# Mutating a minibinder against a phage tail protein

The starting design was a 74-residue minibinder with a short strand and three helices, modelled against a phage tail protein, or possibly one domain of it. All the structures and binding outcomes here came from computation rather than measurement.

Target: MAGFELKLQTAGWGEVDQVIGQASKKLDLAAARALRRTAQWLRTHSSREISQELRITQSPIRHRYNIFSKATAGEVKLWVGLQPIAVHYLGTPKQTTDGVSVGHRSYDGAFISPMKSSQRLVFRRKGRERLPIELVREDWEGPAMDVLERWEKRAHIYFVDQFEREARHVFAT

Starting design: QDYYSSIGSLLDGDPNSEAAKAFLEKLVDFLAEELEKKVSSVSKEEIKAKAKEEAEKYVKRIIEALKEFRKEFQ

Co-folded model of the target and the binder:
């Protein structure tokens, strides 16, 4: 009885250990795929919402996004550069009496480059002197951070869903 | 100022967070299902307990790896 029962119990736990031992690489693969999908999801939704809220086309926003990944689980990073955006990327600058307009935005005291060029840069004097001048930029960090943080708080729900889908795929092979 | 998100922050770096508990729950169910497909000599209760034990080990390993990743970027 004792030797018989011990042998059966040992055989059952051996199979459990084998399944668990093979699972780690498959789970790492599923997690890495799910993490990358989650980073792409965060980029898609946050960039779209920022574009809509700020009335800025997606192109200058999307250029600020970078996704970095390594093959090991847990090494996916989304980086978004939040430096102000030079306003000549936001539309075609038009000189006005009081400054420069770009799309629906107005920049008092700004001027378009006095030199003829293929690029219509928008400048403002930093002080009351003629120099130095600086490029006029649109600050977007506050609203961009608000959108990014809102979507990031929801990202774990998406990750868990994608992890389950990827794990079922990987384990079915 | 730049925005960084380590997707590993999805688990809040805390195994007791809501995110970590949600992930753990799914992983336990998944591992138990896989074990039940291949093992019939061990009760479902024992399979579930083993699945929970291994899922907890895995989540802890992931969280620790994410902490090391964050340190490289601070």

The binder's strand paired with the target's backbone at Leu78 and Val80. Its second helix laid hydrophobic side chains along target Phe159, Phe163 and Phe171, while the following loop and third helix covered the target helix bearing Trp13, Val16 and Ile20. Each candidate was built from the best design so far, the baseline, and compared with it.

## Y4Q and V42L

Binder Tyr4, in the strand, touched target Lys77 and hydrogen-bonded to Trp79. The loop's Val42 met target Gly12 and Trp13.

Predicted affinity rose, making this the baseline. Gln4 still touched target Trp79, and Leu42 reached target Val16. The longer leucine may have covered that hydrophobic surface better, though neither mutation was tested alone.

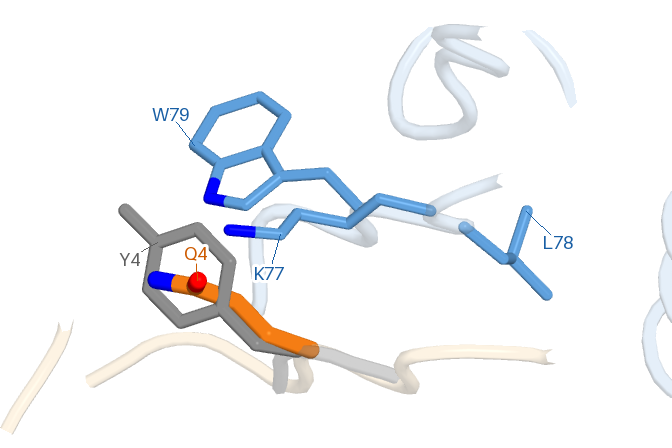
Y4Q beside target Lys77, Leu78 and Trp79, with the old side chain gray, the new one orange and the target blue. Dashes in these pictures mark polar contacts in a single prediction; the text counts only contacts that most of the models share.

## F30I and L31E

In the binder's second helix, Phe30 spanned target Glu164, Ala167, Arg168 and Phe171, while Leu31 touched target Leu27.

The candidate was expected to be a much weaker binder and was dropped. Ile30 reached only target Phe171, and Glu31 put a charge against the target's leucine. Both plausibly hurt on so hydrophobic a surface.

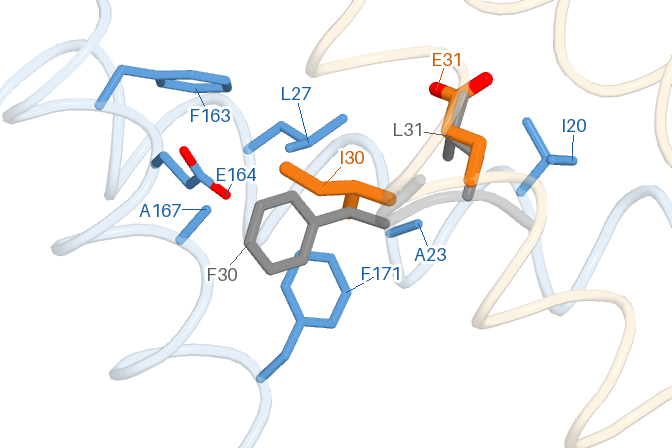
F30I and L31E near target Leu27, Phe163, Ala167 and Phe171.

## Y3L and K26N

Binder Tyr3 nestled among target Val80, Leu82, Met145 and Leu148 and hydrogen-bonded to Glu152. Binder Lys26 lay across target Val160 and Phe163, forming a salt bridge with Glu164.

Predicted affinity fell sharply, and the baseline stayed. The complex could not be modelled reliably. Losing the tyrosine's ring and hydroxyl, the lysine's charge, or both could explain this.

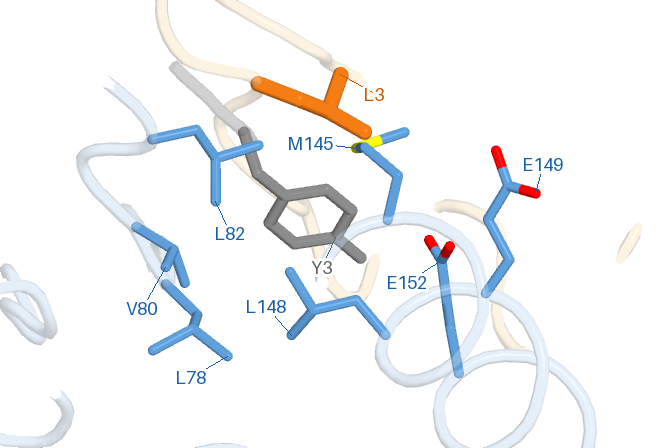
Y3L among target Val80, Leu82, Met145, Leu148 and Glu152.

## D2E and E34L

Binder Asp2 hydrogen-bonded to target Trp79 and the backbone of Leu82. Binder Glu34 rested against target Phe171.

This pair was computed to be highly unfavorable and was discarded. Glu2 held target Trp79 but lost the backbone bond, perhaps because it was too long. Leu34 added target Val19, while binder Ala22 and Lys26 lost contacts.

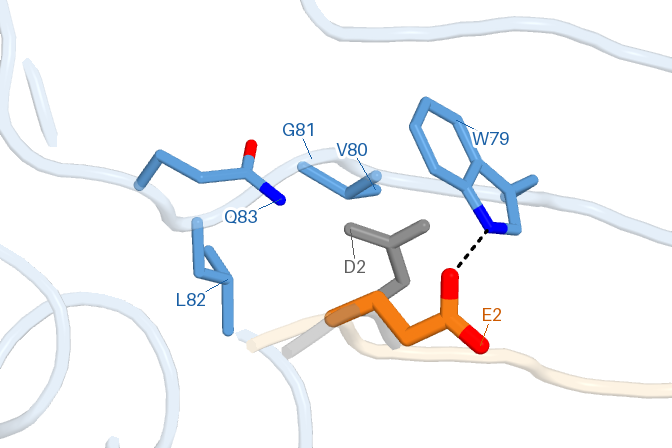
D2E beside target Trp79, Gly81 and Leu82.

## F30L and E34Q

Binder Phe30 and Glu34 both touched target Phe171, with Phe30 extending to Ala167 and Arg168.

Predicted affinity was essentially unchanged, so the baseline stood. Gln34 kept its contact, and Leu30 covered target Phe163, Ala167, Arg168 and Phe171. An aromatic ring was apparently dispensable here, at least alongside Gln34.

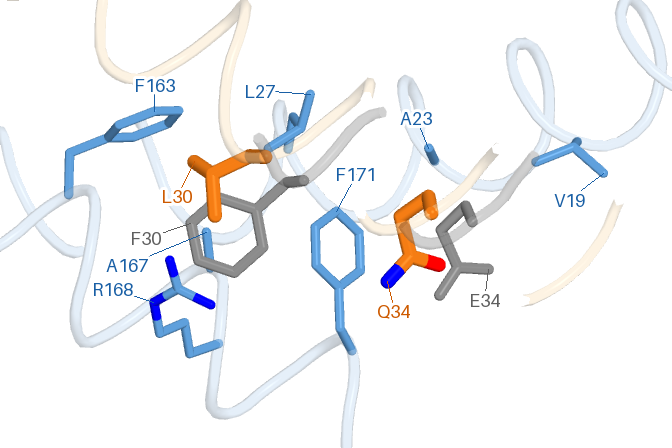
F30L and E34Q near target Phe163, Ala167, Arg168 and Phe171.

## Y58W and F69W

In the binder's third helix, Tyr58 touched target Leu27 and hydrogen-bonded to Asp28, including its backbone. Binder Phe69 met target Lys70 and Glu75.

The candidate scored below the baseline and was set aside. Both tryptophans reached additional target residues, but Trp58 lost the backbone bond. The tyrosine's hydroxyl may have mattered more than extra surface.

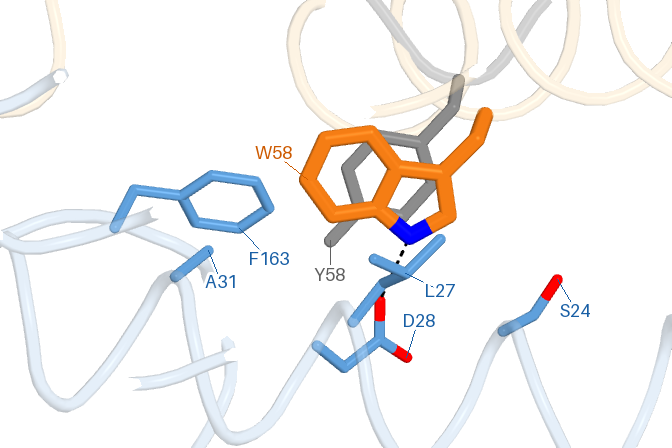
Y58W near target Ser24, Leu27, Asp28 and Ala31.

## Y3D and L35W

Binder Tyr3 occupied the pocket by target Met145 and Leu148, and binder Leu35 touched target Val19 and Ile20.

Predicted affinity decreased steeply, and neither mutation was kept. Trp35 added target Ala23, but the binder shifted, Asp3 found no lasting partner, and the strand lost its pairing with target Leu78 and Val80. Aspartate probably suited neither the hydrophobic pocket nor the negative charge of target Glu152.

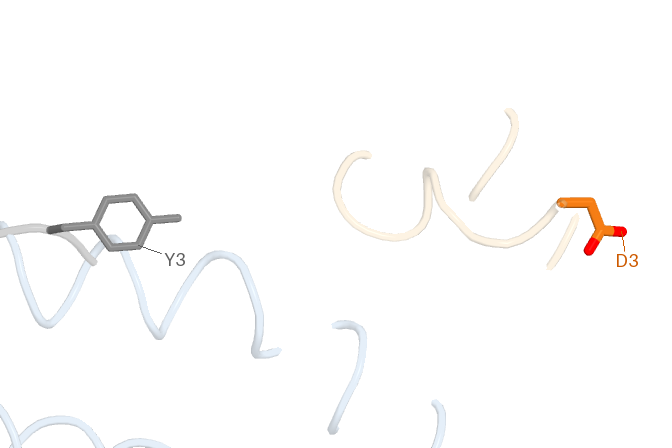
Y3D, with the old binder laid onto the new pose and no target residue close enough to draw.

## L31V and L35F

These binder leucines faced the target's hydrophobic side chains, Leu31 meeting Leu27 and Leu35 meeting Val19 and Ile20.

A far weaker binder was predicted, leaving the baseline in place. No dependable binding arrangement emerged. Both replacements were hydrophobic, suggesting that shape mattered too: valine is shorter and less comfortable in helices, and phenylalanine is bulkier.

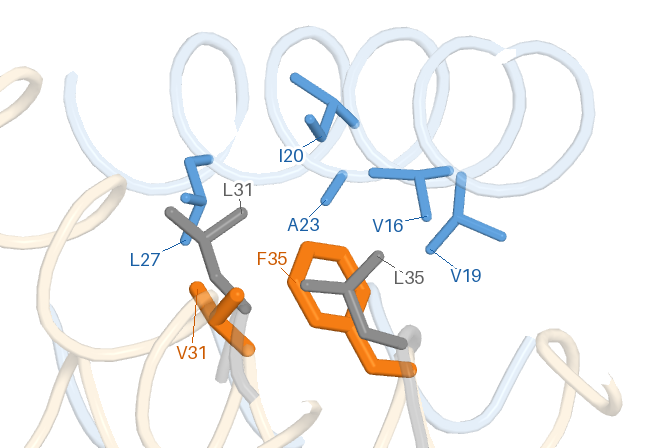
L31V and L35F near target Val16, Val19, Ile20 and Leu27.

## E53K and R70E

Neither Glu53 nor Arg70, in the binder's third helix, had a persistent target contact.

Predicted affinity increased, and both charge reversals were carried forward. The new residues also lacked stable partners, although binder Ile62, Phe69 and Phe73 gained contacts with target Ala73, Val76 and Phe68, respectively. The helix may have settled differently, but the contacts offered no direct explanation.

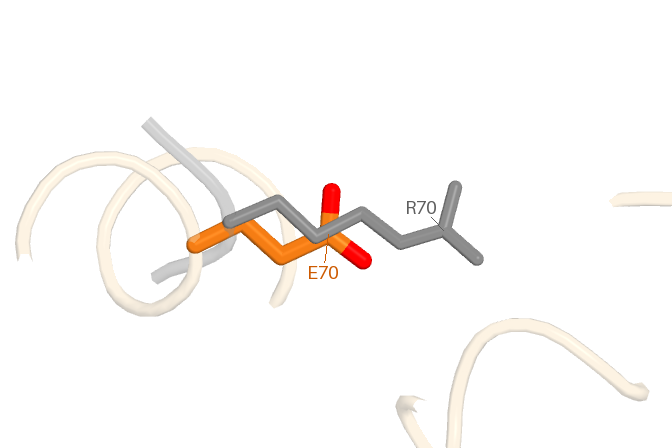
R70E, with the old binder laid onto the new pose and no target residue within drawing range.

## Q4L and F73M

Binder Gln4 touched target Trp79, while binder Phe73 lay against target Phe68, Lys77 and Trp79.

The candidate scored about level with the baseline and was not adopted. Met73 lost hold of the target. Leu4 moved to target Leu35, Thr38 and Ala39 and paired with the backbone of Leu78, suggesting that the strand had slipped into another register.

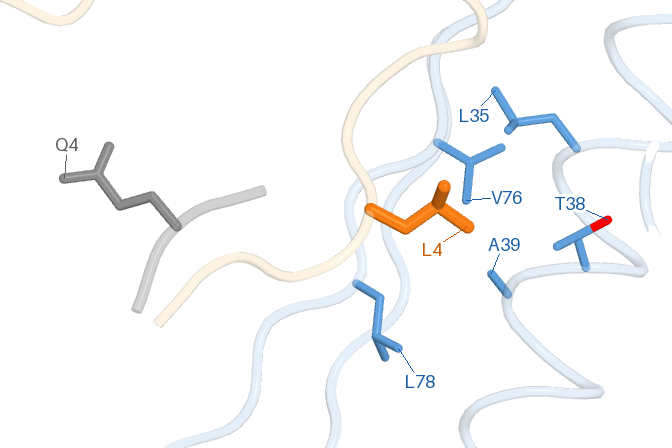
Q4L near target Leu35, Thr38, Ala39 and Leu78, with the old binder laid onto the new pose.

## F30M and F69L

Binder Phe30 now stretched from target Leu27 to Arg168 and Phe171. Binder Phe69 touched target Lys70, Glu75, Val76 and Lys77.

Predicted affinity fell a long way, and the phenylalanines stayed. Met30 lost target Leu27 and Arg168, while Leu69 lost target Val76 and Lys77. Thinner coverage at either site could have been responsible.

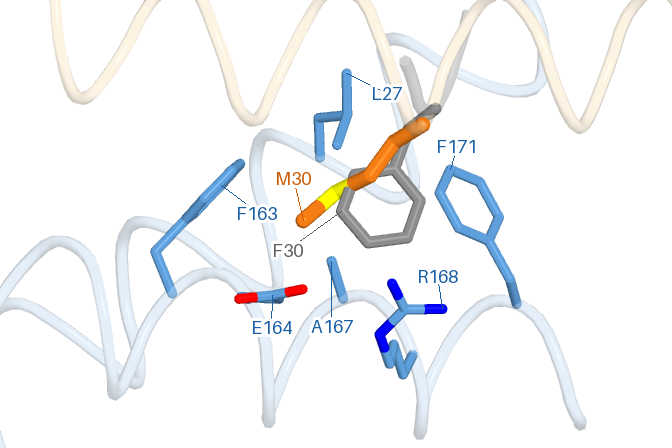
F30M among target Leu27, Phe163, Ala167, Arg168 and Phe171.

## S5L and E72Q

Binder Ser5 paired with the backbone of target Leu78 and hydrogen-bonded to Glu152. Binder Glu72 formed a salt bridge with target Lys70.

The pair was computed to be favorable and joined the baseline. Leu5 preserved the backbone pairing and leaned on target Glu152, while Gln72 only grazed target Lys70. Binder Asp2 and Lys50 gained polar links to target Gln83 and Asp17, respectively. These and the leucine's added surface may have outweighed the lost bonds.

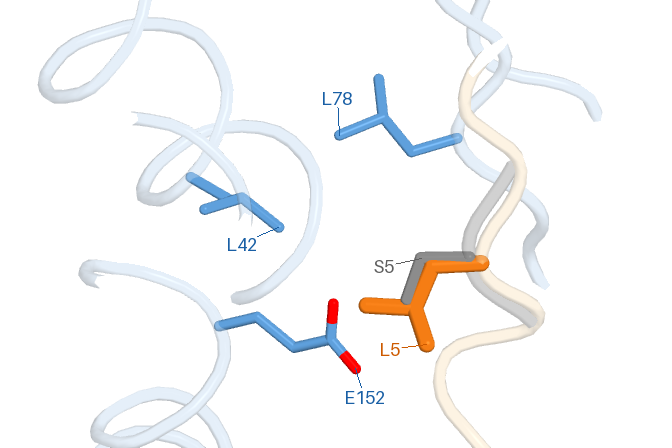
S5L beside target Leu42, Leu78 and Glu152.

## A19P and R61E

Binder Ala19 touched target His156, and binder Arg61 just brushed target Ser24.

Predicted affinity held about steady, and the baseline was retained. Pro19 kept the histidine contact, while Glu61 had no regular partner. Nearer the strand, some contacts were gained and others lost, possibly cancelling out.

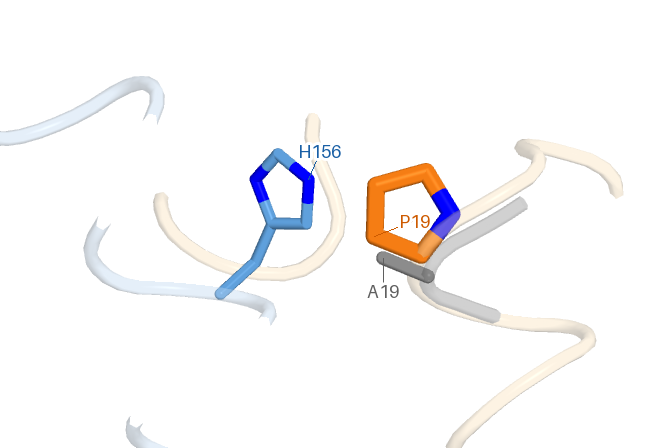
A19P next to target His156.

## Q4P and I7P

Binder Gln4 touched target Trp79 and hydrogen-bonded to Lys77. Binder Ile7 sat against target Leu35, Thr38 and Ala39 and made a backbone bond with Val76.

This candidate was expected to be a weaker binder and went no further. Pro4 only skimmed the target's strand, and Pro7 moved to target Phe159. Proline is rigid and lacks a backbone NH, which probably disturbed the pairing.

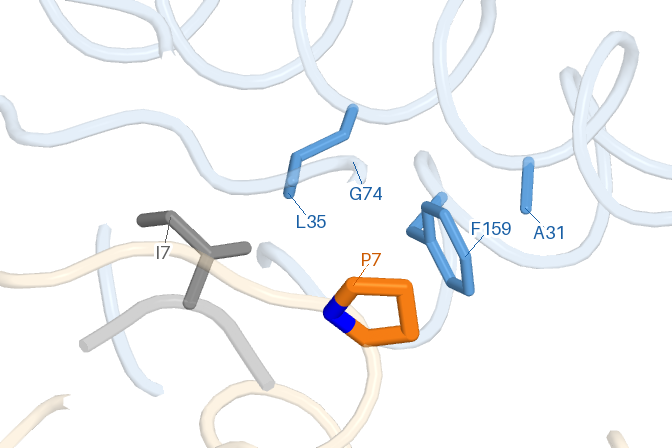
I7P near target Ala31, Leu35 and Phe159, with the old binder laid onto the new pose.

## V39A and K50I

The binder's Val39 covered target Glu15, Val16 and Val19. Its Lys50 touched target Val16 and formed a salt bridge with Asp17.

Predicted affinity decreased greatly, so the baseline remained. Ala39 scarcely reached target Glu15, and Ile50 kept target Val16 but could not form the salt bridge. Either loss may have loosened the hold on this helix.

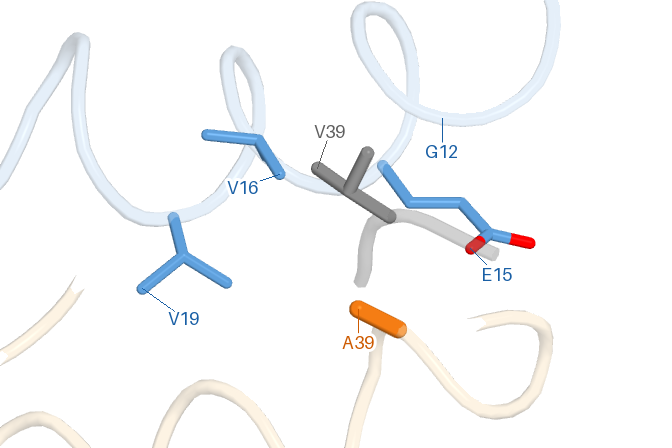
V39A near target Glu15, Val16 and Val19.

## The final design

The best design carried Y4Q, S5L, V42L, E53K, R70E and E72Q. It scored far above the start, with a confidently modelled interface in which binder Glu70 formed a salt bridge with target Lys77.

Final design: QDYQLSIGSLLDGDPNSEAAKAFLEKLVDFLAEELEKKVSSLSKEEIKAKAKKEAEKYVKRIIEALKEFEKQFQ

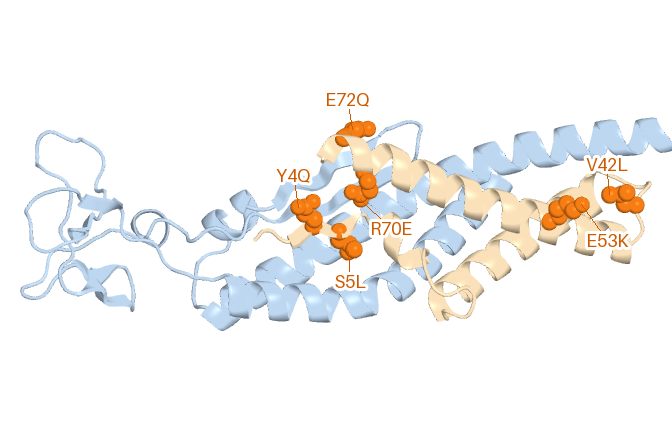
The final complex, with the target pale blue, the binder pale orange and the changed side chains as orange spheres.

## What this target wants

Because mutations came in pairs, individual preferences remain inferences. The predictions favor a binder strand paired with target Leu78 and Val80, carrying a short acidic residue at position 2, tyrosine at 3, leucine at 5 and isoleucine at 7.

Along the target's helices, they favor broad hydrophobic coverage from binder position 30, using phenylalanine or possibly leucine, with leucines at 31, 35 and 42 and valine at 39. Binder Lys26, Lys50 and Tyr58 supply polar links to target Glu164, Asp17 and Asp28, respectively, while Phe69 lies along the target's strands.

The predictions argue against prolines in or beside the strand, acidic residues on hydrophobic patches, and assuming that a bigger side chain will fit better.